# Swapping residues in a nanobody against a phage tail assembly protein

The target is a phage tail assembly protein, or possibly one domain of it.

Target sequence: MPKHTLAKEFSFEDQKITEINLDLDSLTGRDISEVKRQWAAEGNFSPMPSTDVDFCAMLAAKASNLPIELIQALPAKEYTKIAQAVSNFLNA

Starting nanobody (both chains are numbered sequentially): EVQLVESGGGLVQAGGFLRLSCELRGSTFKFTGIAWFRQAPGKEREFVAGMRFKPKYAEFVKGRFTISRDNAKSTVYLQMSSLKPEDTAIYFCARILPYARRFRESNVDYWGRGTQVTVSS

Every structure and outcome here is computed by a prediction model, and none is measured in an assay.

## p.Ala100Lys

The nanobody's Ala100, in CDR3, grazes the target's Gln38. What does a long, positive side chain do here?

Prediction: The swap is expected to hurt, so the starting design remains the incumbent. Lysine rests against Gln38, but the nanobody loses its salt bridge to the target's Glu69 and its backbone hydrogen bond to Ile68. Accommodating lysine may displace the loops.

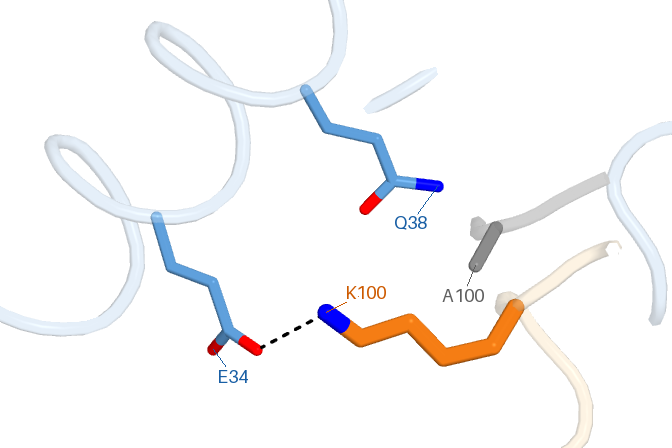
Close-up of p.Ala100Lys near Glu34 and Gln38, with the old side chain gray, the new one orange and target residues blue. These views use one predicted model apiece and draw its polar contacts as dashes; the description keeps to bonds found in a majority of the models.

## p.Gly33Ala and p.Ala100Ser

The nanobody's Gly33, in CDR1, has no lasting contact with the target, while Ala100 brushes the target's Gln38. Do slightly larger residues matter?

Prediction: Binding is expected to stay about the same, and neither swap is kept. Ala33 remains out of contact and Ser100 only skims the target, probably too lightly to count.

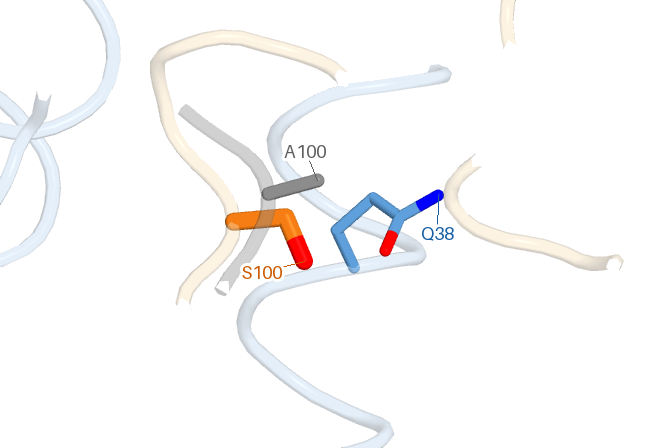
Position 100 in p.Ala100Ser, beside the target's Gln38.

## p.Phe31Trp and p.Ala100Thr

Phe31, in CDR1, lies against the target's Gln15, Ile17, Leu66, Pro67 and Leu70, and Ala100 grazes Gln38 on a target helix. How do a larger ring and a branched, polar side chain fare?

Prediction: This variant is predicted to bind far more tightly and becomes the incumbent. Trp31 trades the target's Ile17 and Leu66 for Phe12 and Glu13, while Thr100 hydrogen-bonds to its Glu42. Both the broader ring and the new bond could contribute, but their shares cannot be separated.

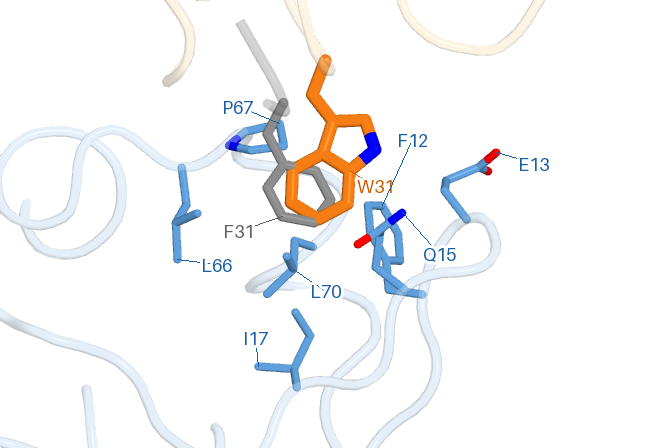
The p.Phe31Trp swap among the target's Phe12, Glu13, Gln15, Ile17, Leu66, Pro67 and Leu70.

## p.Phe53Val

Phe53, in CDR2, contacts the target's Phe12, Glu13, Pro67 and Glu69. Can a smaller hydrophobic residue stand in?

Prediction: Valine is predicted to destabilize the complex greatly, so Phe53 stays. The contact with the target's Pro67 disappears. Aromatic rings sit well against proline, and valine probably lacks the reach and flat face to do likewise.

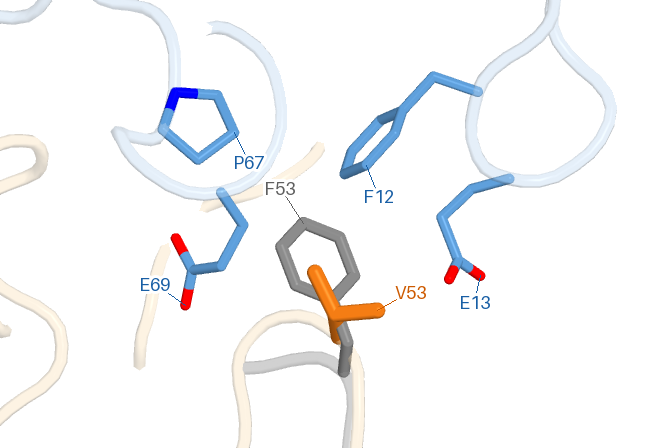
The p.Phe53Val swap with the target's Phe12, Glu13, Pro67 and Glu69.

## p.Asn107Gly

Asn107, in CDR3, hydrogen-bonds to the target's Gln38. What happens without its side chain?

Prediction: The variant is expected to be a stronger binder and takes over as incumbent. Gly107 scarcely meets Gln38, but the nanobody's Arg101 now leans on the target's Ile68. Extra room or backbone freedom may be worth more than the lost bond.

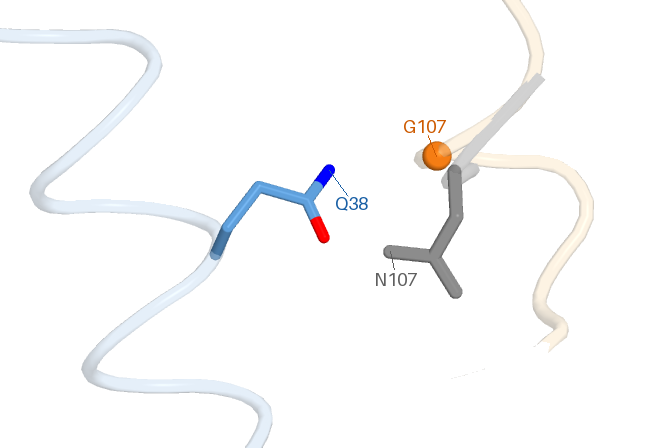
The p.Asn107Gly swap next to the target's Gln38.

## p.Phe53Met and p.Pro98Ala

Phe53 touches the target's Phe12, Glu13, Pro67 and Glu69, and CDR3's Pro98 forms a backbone-to-backbone hydrogen bond with the target's Ile68. What follows when both rings go?

Prediction: A much weaker binder is expected, and the incumbent stands. Ala98 keeps the backbone bond, but Met53 misses the target's Pro67, as valine did. That makes position 53 the likelier cause, though this pair cannot prove it.

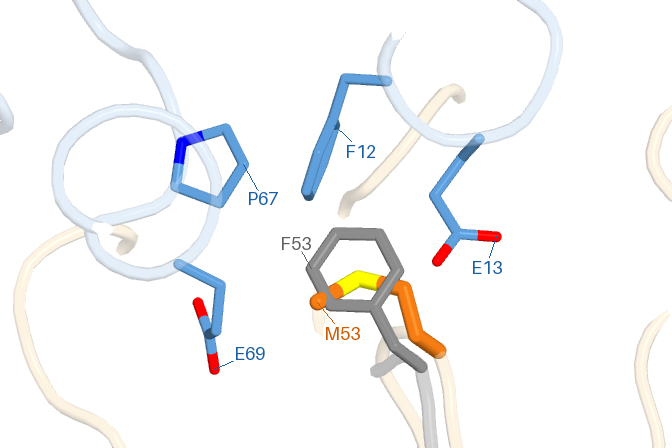
The p.Phe53Met swap facing the target's Phe12, Glu13, Pro67 and Glu69.

## p.Leu97Phe

Leu97, in CDR3, makes glancing contact with the target's Gln38. Does an aromatic ring change things?

Prediction: No real change in binding is expected, so leucine stays. Phe97 meets Gln38 more fully, but a ring against this polar side chain seems to add little.

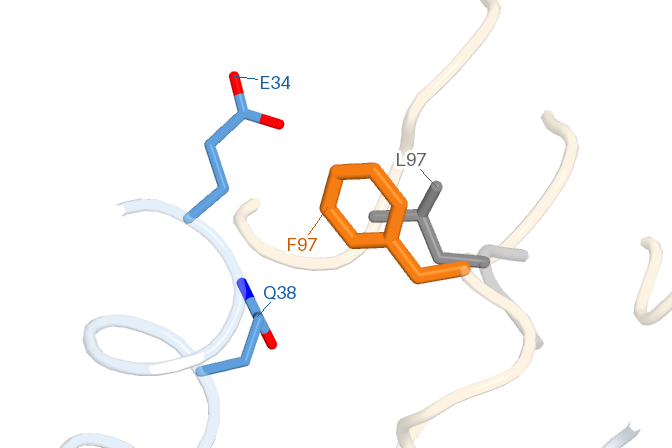
The p.Leu97Phe swap near the target's Glu34 and Gln38.

## p.Phe53Val and p.Tyr99Met

Phe53 covers the patch around the target's Pro67, and CDR3's Tyr99 nestles among the target's helical Val35, Gln38, Met58, Ala61 and Lys62. Can aliphatic side chains do these jobs?

Prediction: The pair is predicted to bind more weakly and is dropped. Val53 loses the target's Pro67 and Glu69, while Met99 retains tyrosine's partners except Ala61. Valine could account for the decline, leaving methionine's own effect uncertain.

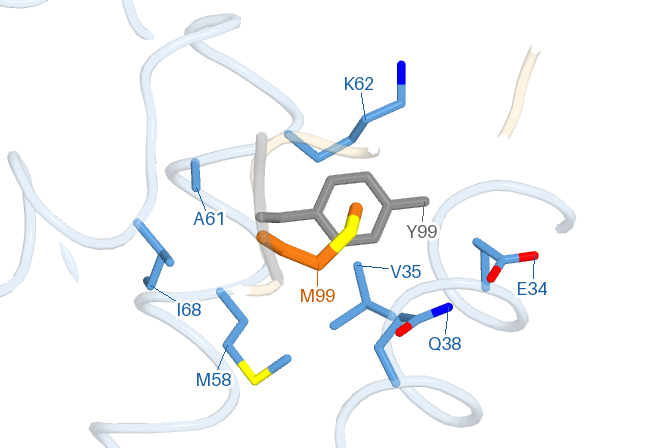
The p.Tyr99Met swap amid the target's Glu34, Val35, Gln38, Met58, Ala61, Lys62 and Ile68.

## p.Trp31Phe and p.Arg102Gly

Trp31 spans the target's Phe12, Glu13, Gln15, Pro67 and Leu70, and CDR3's Arg102 rests on the target's Glu42. What comes of shrinking both?

Prediction: These swaps are predicted to destabilize the complex, and neither is kept. Phe31 gains the target's Leu66 but lets go of Phe12, Glu13 and Leu70. Gly102 leaves the target's Glu42, and the nanobody's Thr100 loses its bond there too. Either swap could be responsible.

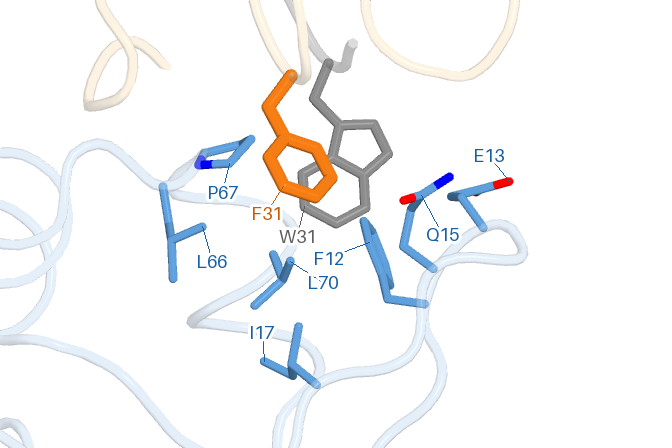
The p.Trp31Phe swap with the target's Phe12, Glu13, Gln15, Ile17, Leu66, Pro67 and Leu70.

## p.Pro98Thr

The nanobody's Pro98 holds the target's Ile68 through a backbone hydrogen bond. Does the proline ring matter?

Prediction: Threonine is expected to bind about equally well, and the incumbent is unchanged. The bond survives, presumably because it needs only the main chain.

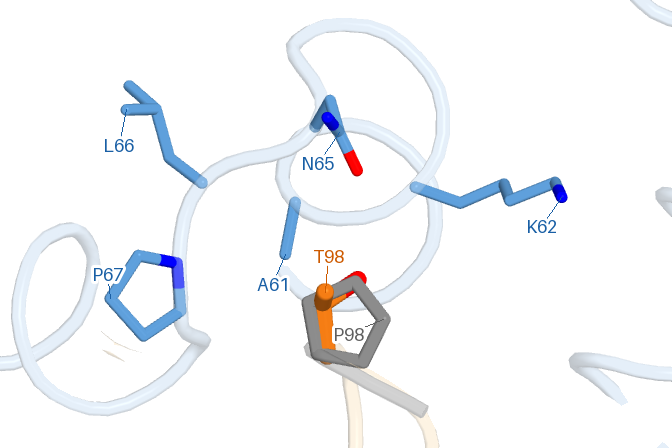
The p.Pro98Thr swap near the target's Ala61, Lys62, Asn65, Leu66 and Pro67.

## p.Tyr99Lys

Tyr99 sits among the target's Val35, Gln38, Met58, Ala61 and Lys62. Can lysine's long chain take its place?

Prediction: The swap is expected to hurt badly and is discarded. The model finds no reliable placement for the nanobody, so new contacts cannot be read. A positive charge plausibly fits poorly in a partly hydrophobic site beside the target's Lys62.

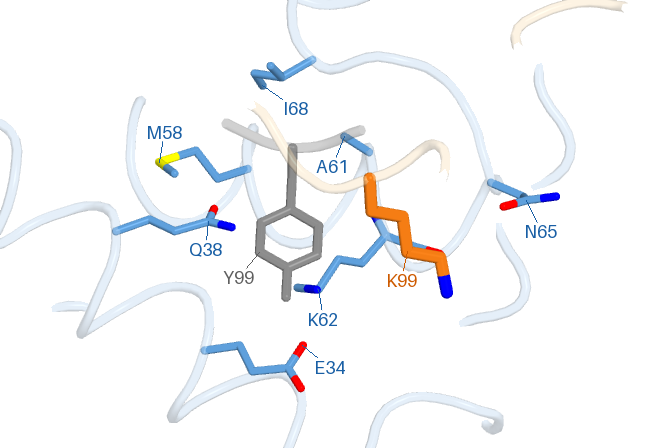
The p.Tyr99Lys swap with the target's Glu34, Gln38, Met58, Ala61, Lys62, Asn65 and Ile68.

## p.Arg104Thr

Arg104, in CDR3, lies against the target's Ala41 and hydrogen-bonds to its backbone. How does a short, neutral residue compare?

Prediction: Threonine is predicted to stabilize the complex, giving a new incumbent. Thr104 only brushes the target's Gln38, but the nanobody's Thr100 now hydrogen-bonds to that residue, and Trp31 reaches the target's Leu66. The benefit seems indirect, perhaps from a better-seated loop.

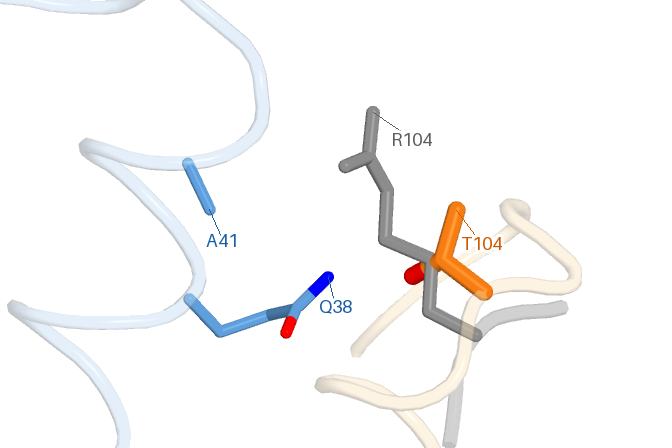
The p.Arg104Thr swap beside the target's Gln38 and Ala41.

## p.Phe53Leu and p.Tyr99Arg

Phe53 contacts the target's Phe12, Glu13, Pro67 and Glu69, while Tyr99 contacts its Val35, Gln38, Met58 and Lys62. Will leucine and arginine serve?

Prediction: Far weaker binding is predicted, so both aromatics stay. No trustworthy binding arrangement emerges. Each swap resembles an earlier costly one, removing the ring at 53 or placing a charge at 99, so both are suspects.

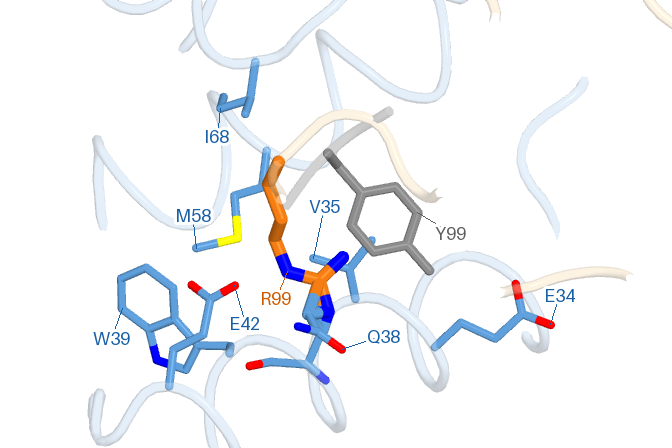
The p.Tyr99Arg swap with the target's Glu34, Val35, Gln38, Trp39, Glu42, Met58 and Ile68.

## p.Arg102Asn

The nanobody's Arg102 leans on the target's acidic Glu42. Is its positive charge important?

Prediction: The swap is expected to make little difference and is not adopted. Asn102 maintains the contact, suggesting that charge contributes little here.

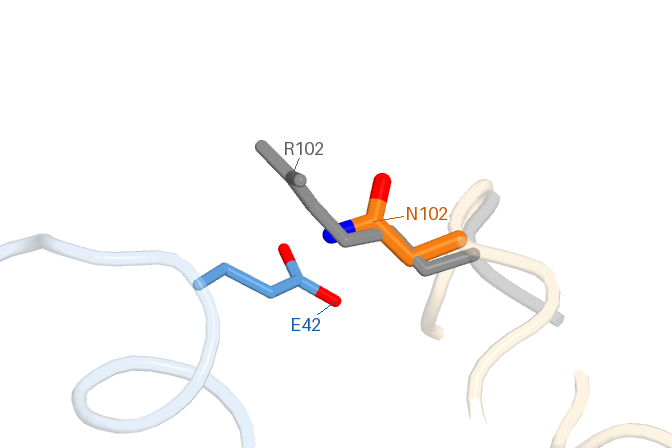
The p.Arg102Asn swap next to the target's Glu42.

## p.Gly107Phe

The nanobody's Gly107 lies just within reach of the target's Gln38. What does a large ring do in this space?

Prediction: The variant is expected to be a much weaker binder, and glycine stays. Phe107 presses on Gln38, while the nanobody's Ser106 loses its hydrogen bond there and Arg101 leaves the target's Ile68. Since glycine also outdid asparagine, this position probably needs minimal bulk.

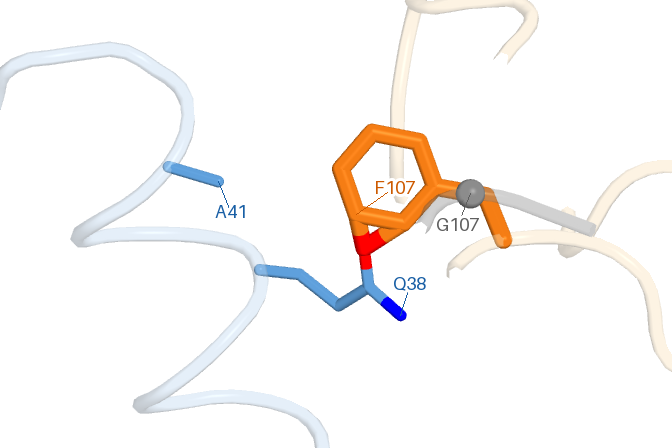
The p.Gly107Phe swap near the target's Gln38 and Ala41.

## p.Arg101Glu

Arg101, in CDR3, lies along the target's Ile68 and Glu69 and hydrogen-bonds to its Gln72. What does reversing the charge do?

Prediction: Binding is predicted to hold roughly steady, and arginine is retained. Glu101 still bonds to Gln72 but sits near the target's like-charged Glu42. New backbone hydrogen bonds from nanobody positions 101 and 102 to Glu42 may offset that repulsion and the loss of Thr100's bonds.

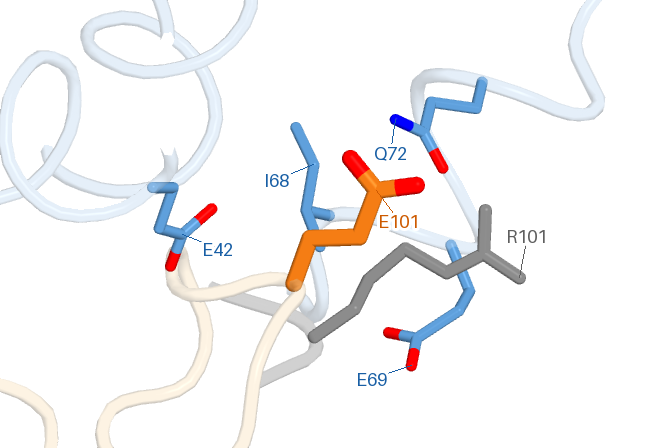
The p.Arg101Glu swap with the target's Glu42, Ile68, Glu69 and Gln72.

## p.Arg52Lys

Arg52, in CDR2, touches the target's Pro67 and forms a salt bridge with its Glu69. Are the two basic residues interchangeable here?

Prediction: Lysine is expected neither to help nor to hurt, so the incumbent remains. It preserves both interactions, suggesting that either long, positive side chain suits this spot.

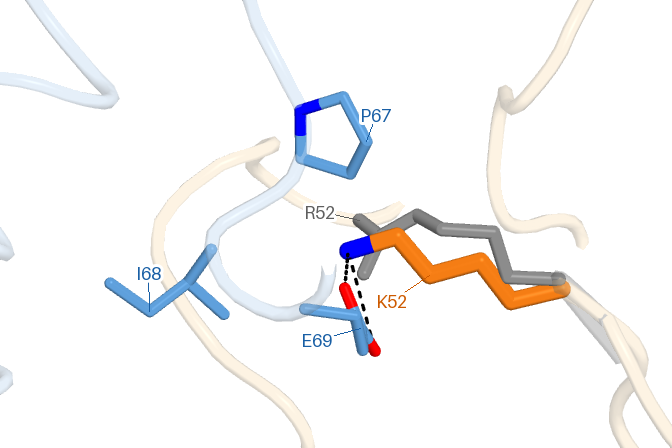
The p.Arg52Lys swap facing the target's Pro67, Ile68 and Glu69.

## p.Thr104Asp

The nanobody's Thr104 lightly touches the target's Gln38. How does a similarly sized acid behave?

Prediction: Aspartate is predicted to bind more weakly and is not kept. It makes no persistent contact, and the nanobody's Arg52 and Arg101 slip from the target's Pro67 and Ile68, respectively. With arginine also trailing threonine, this position may favor a small, uncharged residue.

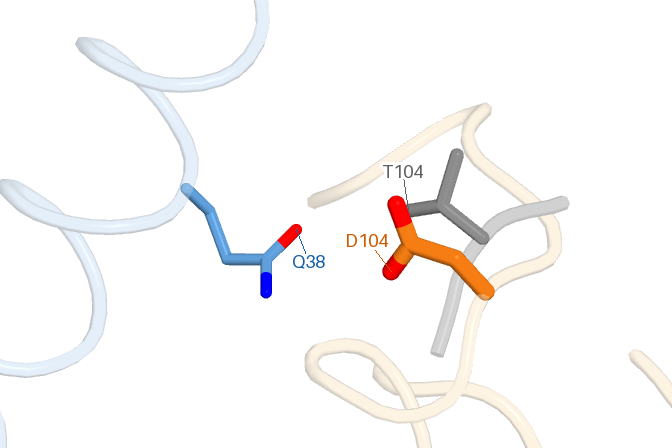
The p.Thr104Asp swap near the target's Gln38.

## p.Trp31Ala and p.Pro98Ile

Trp31 covers the target's Phe12, Glu13, Gln15, Leu66, Pro67 and Leu70, while Pro98 bonds to the backbone of its Ile68. What happens when bulk shifts from CDR1 to CDR3?

Prediction: The pair is expected to hurt, leaving the incumbent in place. Ile98 keeps the backbone bond and adds contacts with the target's Asn65, Leu66 and Pro67. However, Ala31 only grazes Pro67, and the nanobody's Lys30 loses the target's Gln15. Losing tryptophan's surface is the likelier cause.

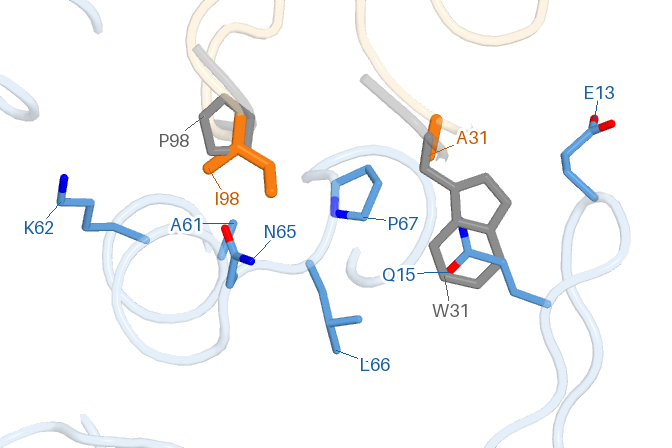
The p.Trp31Ala and p.Pro98Ile swaps with the target's Glu13, Gln15, Ala61, Lys62, Asn65, Leu66 and Pro67.

## The resulting design

The best design carries p.Phe31Trp, p.Ala100Thr, p.Arg104Thr and p.Asn107Gly. It is predicted to bind far more tightly than the starting nanobody, with a confidently modelled interface.

Its sequence: EVQLVESGGGLVQAGGFLRLSCELRGSTFKWTGIAWFRQAPGKEREFVAGMRFKPKYAEFVKGRFTISRDNAKSTVYLQMSSLKPEDTAIYFCARILPYTRRFTESGVDYWGRGTQVTVSS

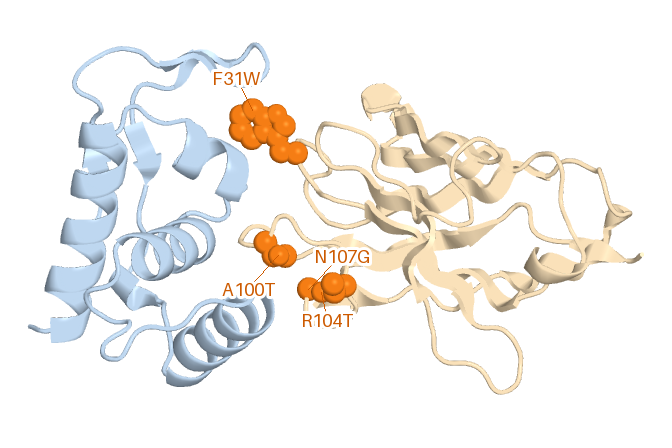
The final complex, with the target pale blue, the nanobody pale orange and side chains that differ from the start as orange spheres.

## What this target wants from a binder

The predictions favor aromatics at nanobody positions 31, 53 and 99. Tryptophan at 31 and phenylalanine at 53 cover the target's Phe12, Glu13 and Pro67, although position 31 was never changed alone. Tyrosine at 99 occupies the site around the target's Val35, Met58 and Lys62.

Near the target's Gln38 and Glu42, the predictions favor small, uncharged residues: threonine at 100 and 104, and glycine at 107. The nanobody's salt bridge from 52 to the target's Glu69 works with arginine or lysine, and its backbone bond from 98 to Ile68 survives varied side chains. Positions 97, 101 and 102 each tolerate a substitution.

The predictions argue against removing the ring at 53, placing a positive charge at 99 or 100, putting an acid at 104, or adding bulk at 107.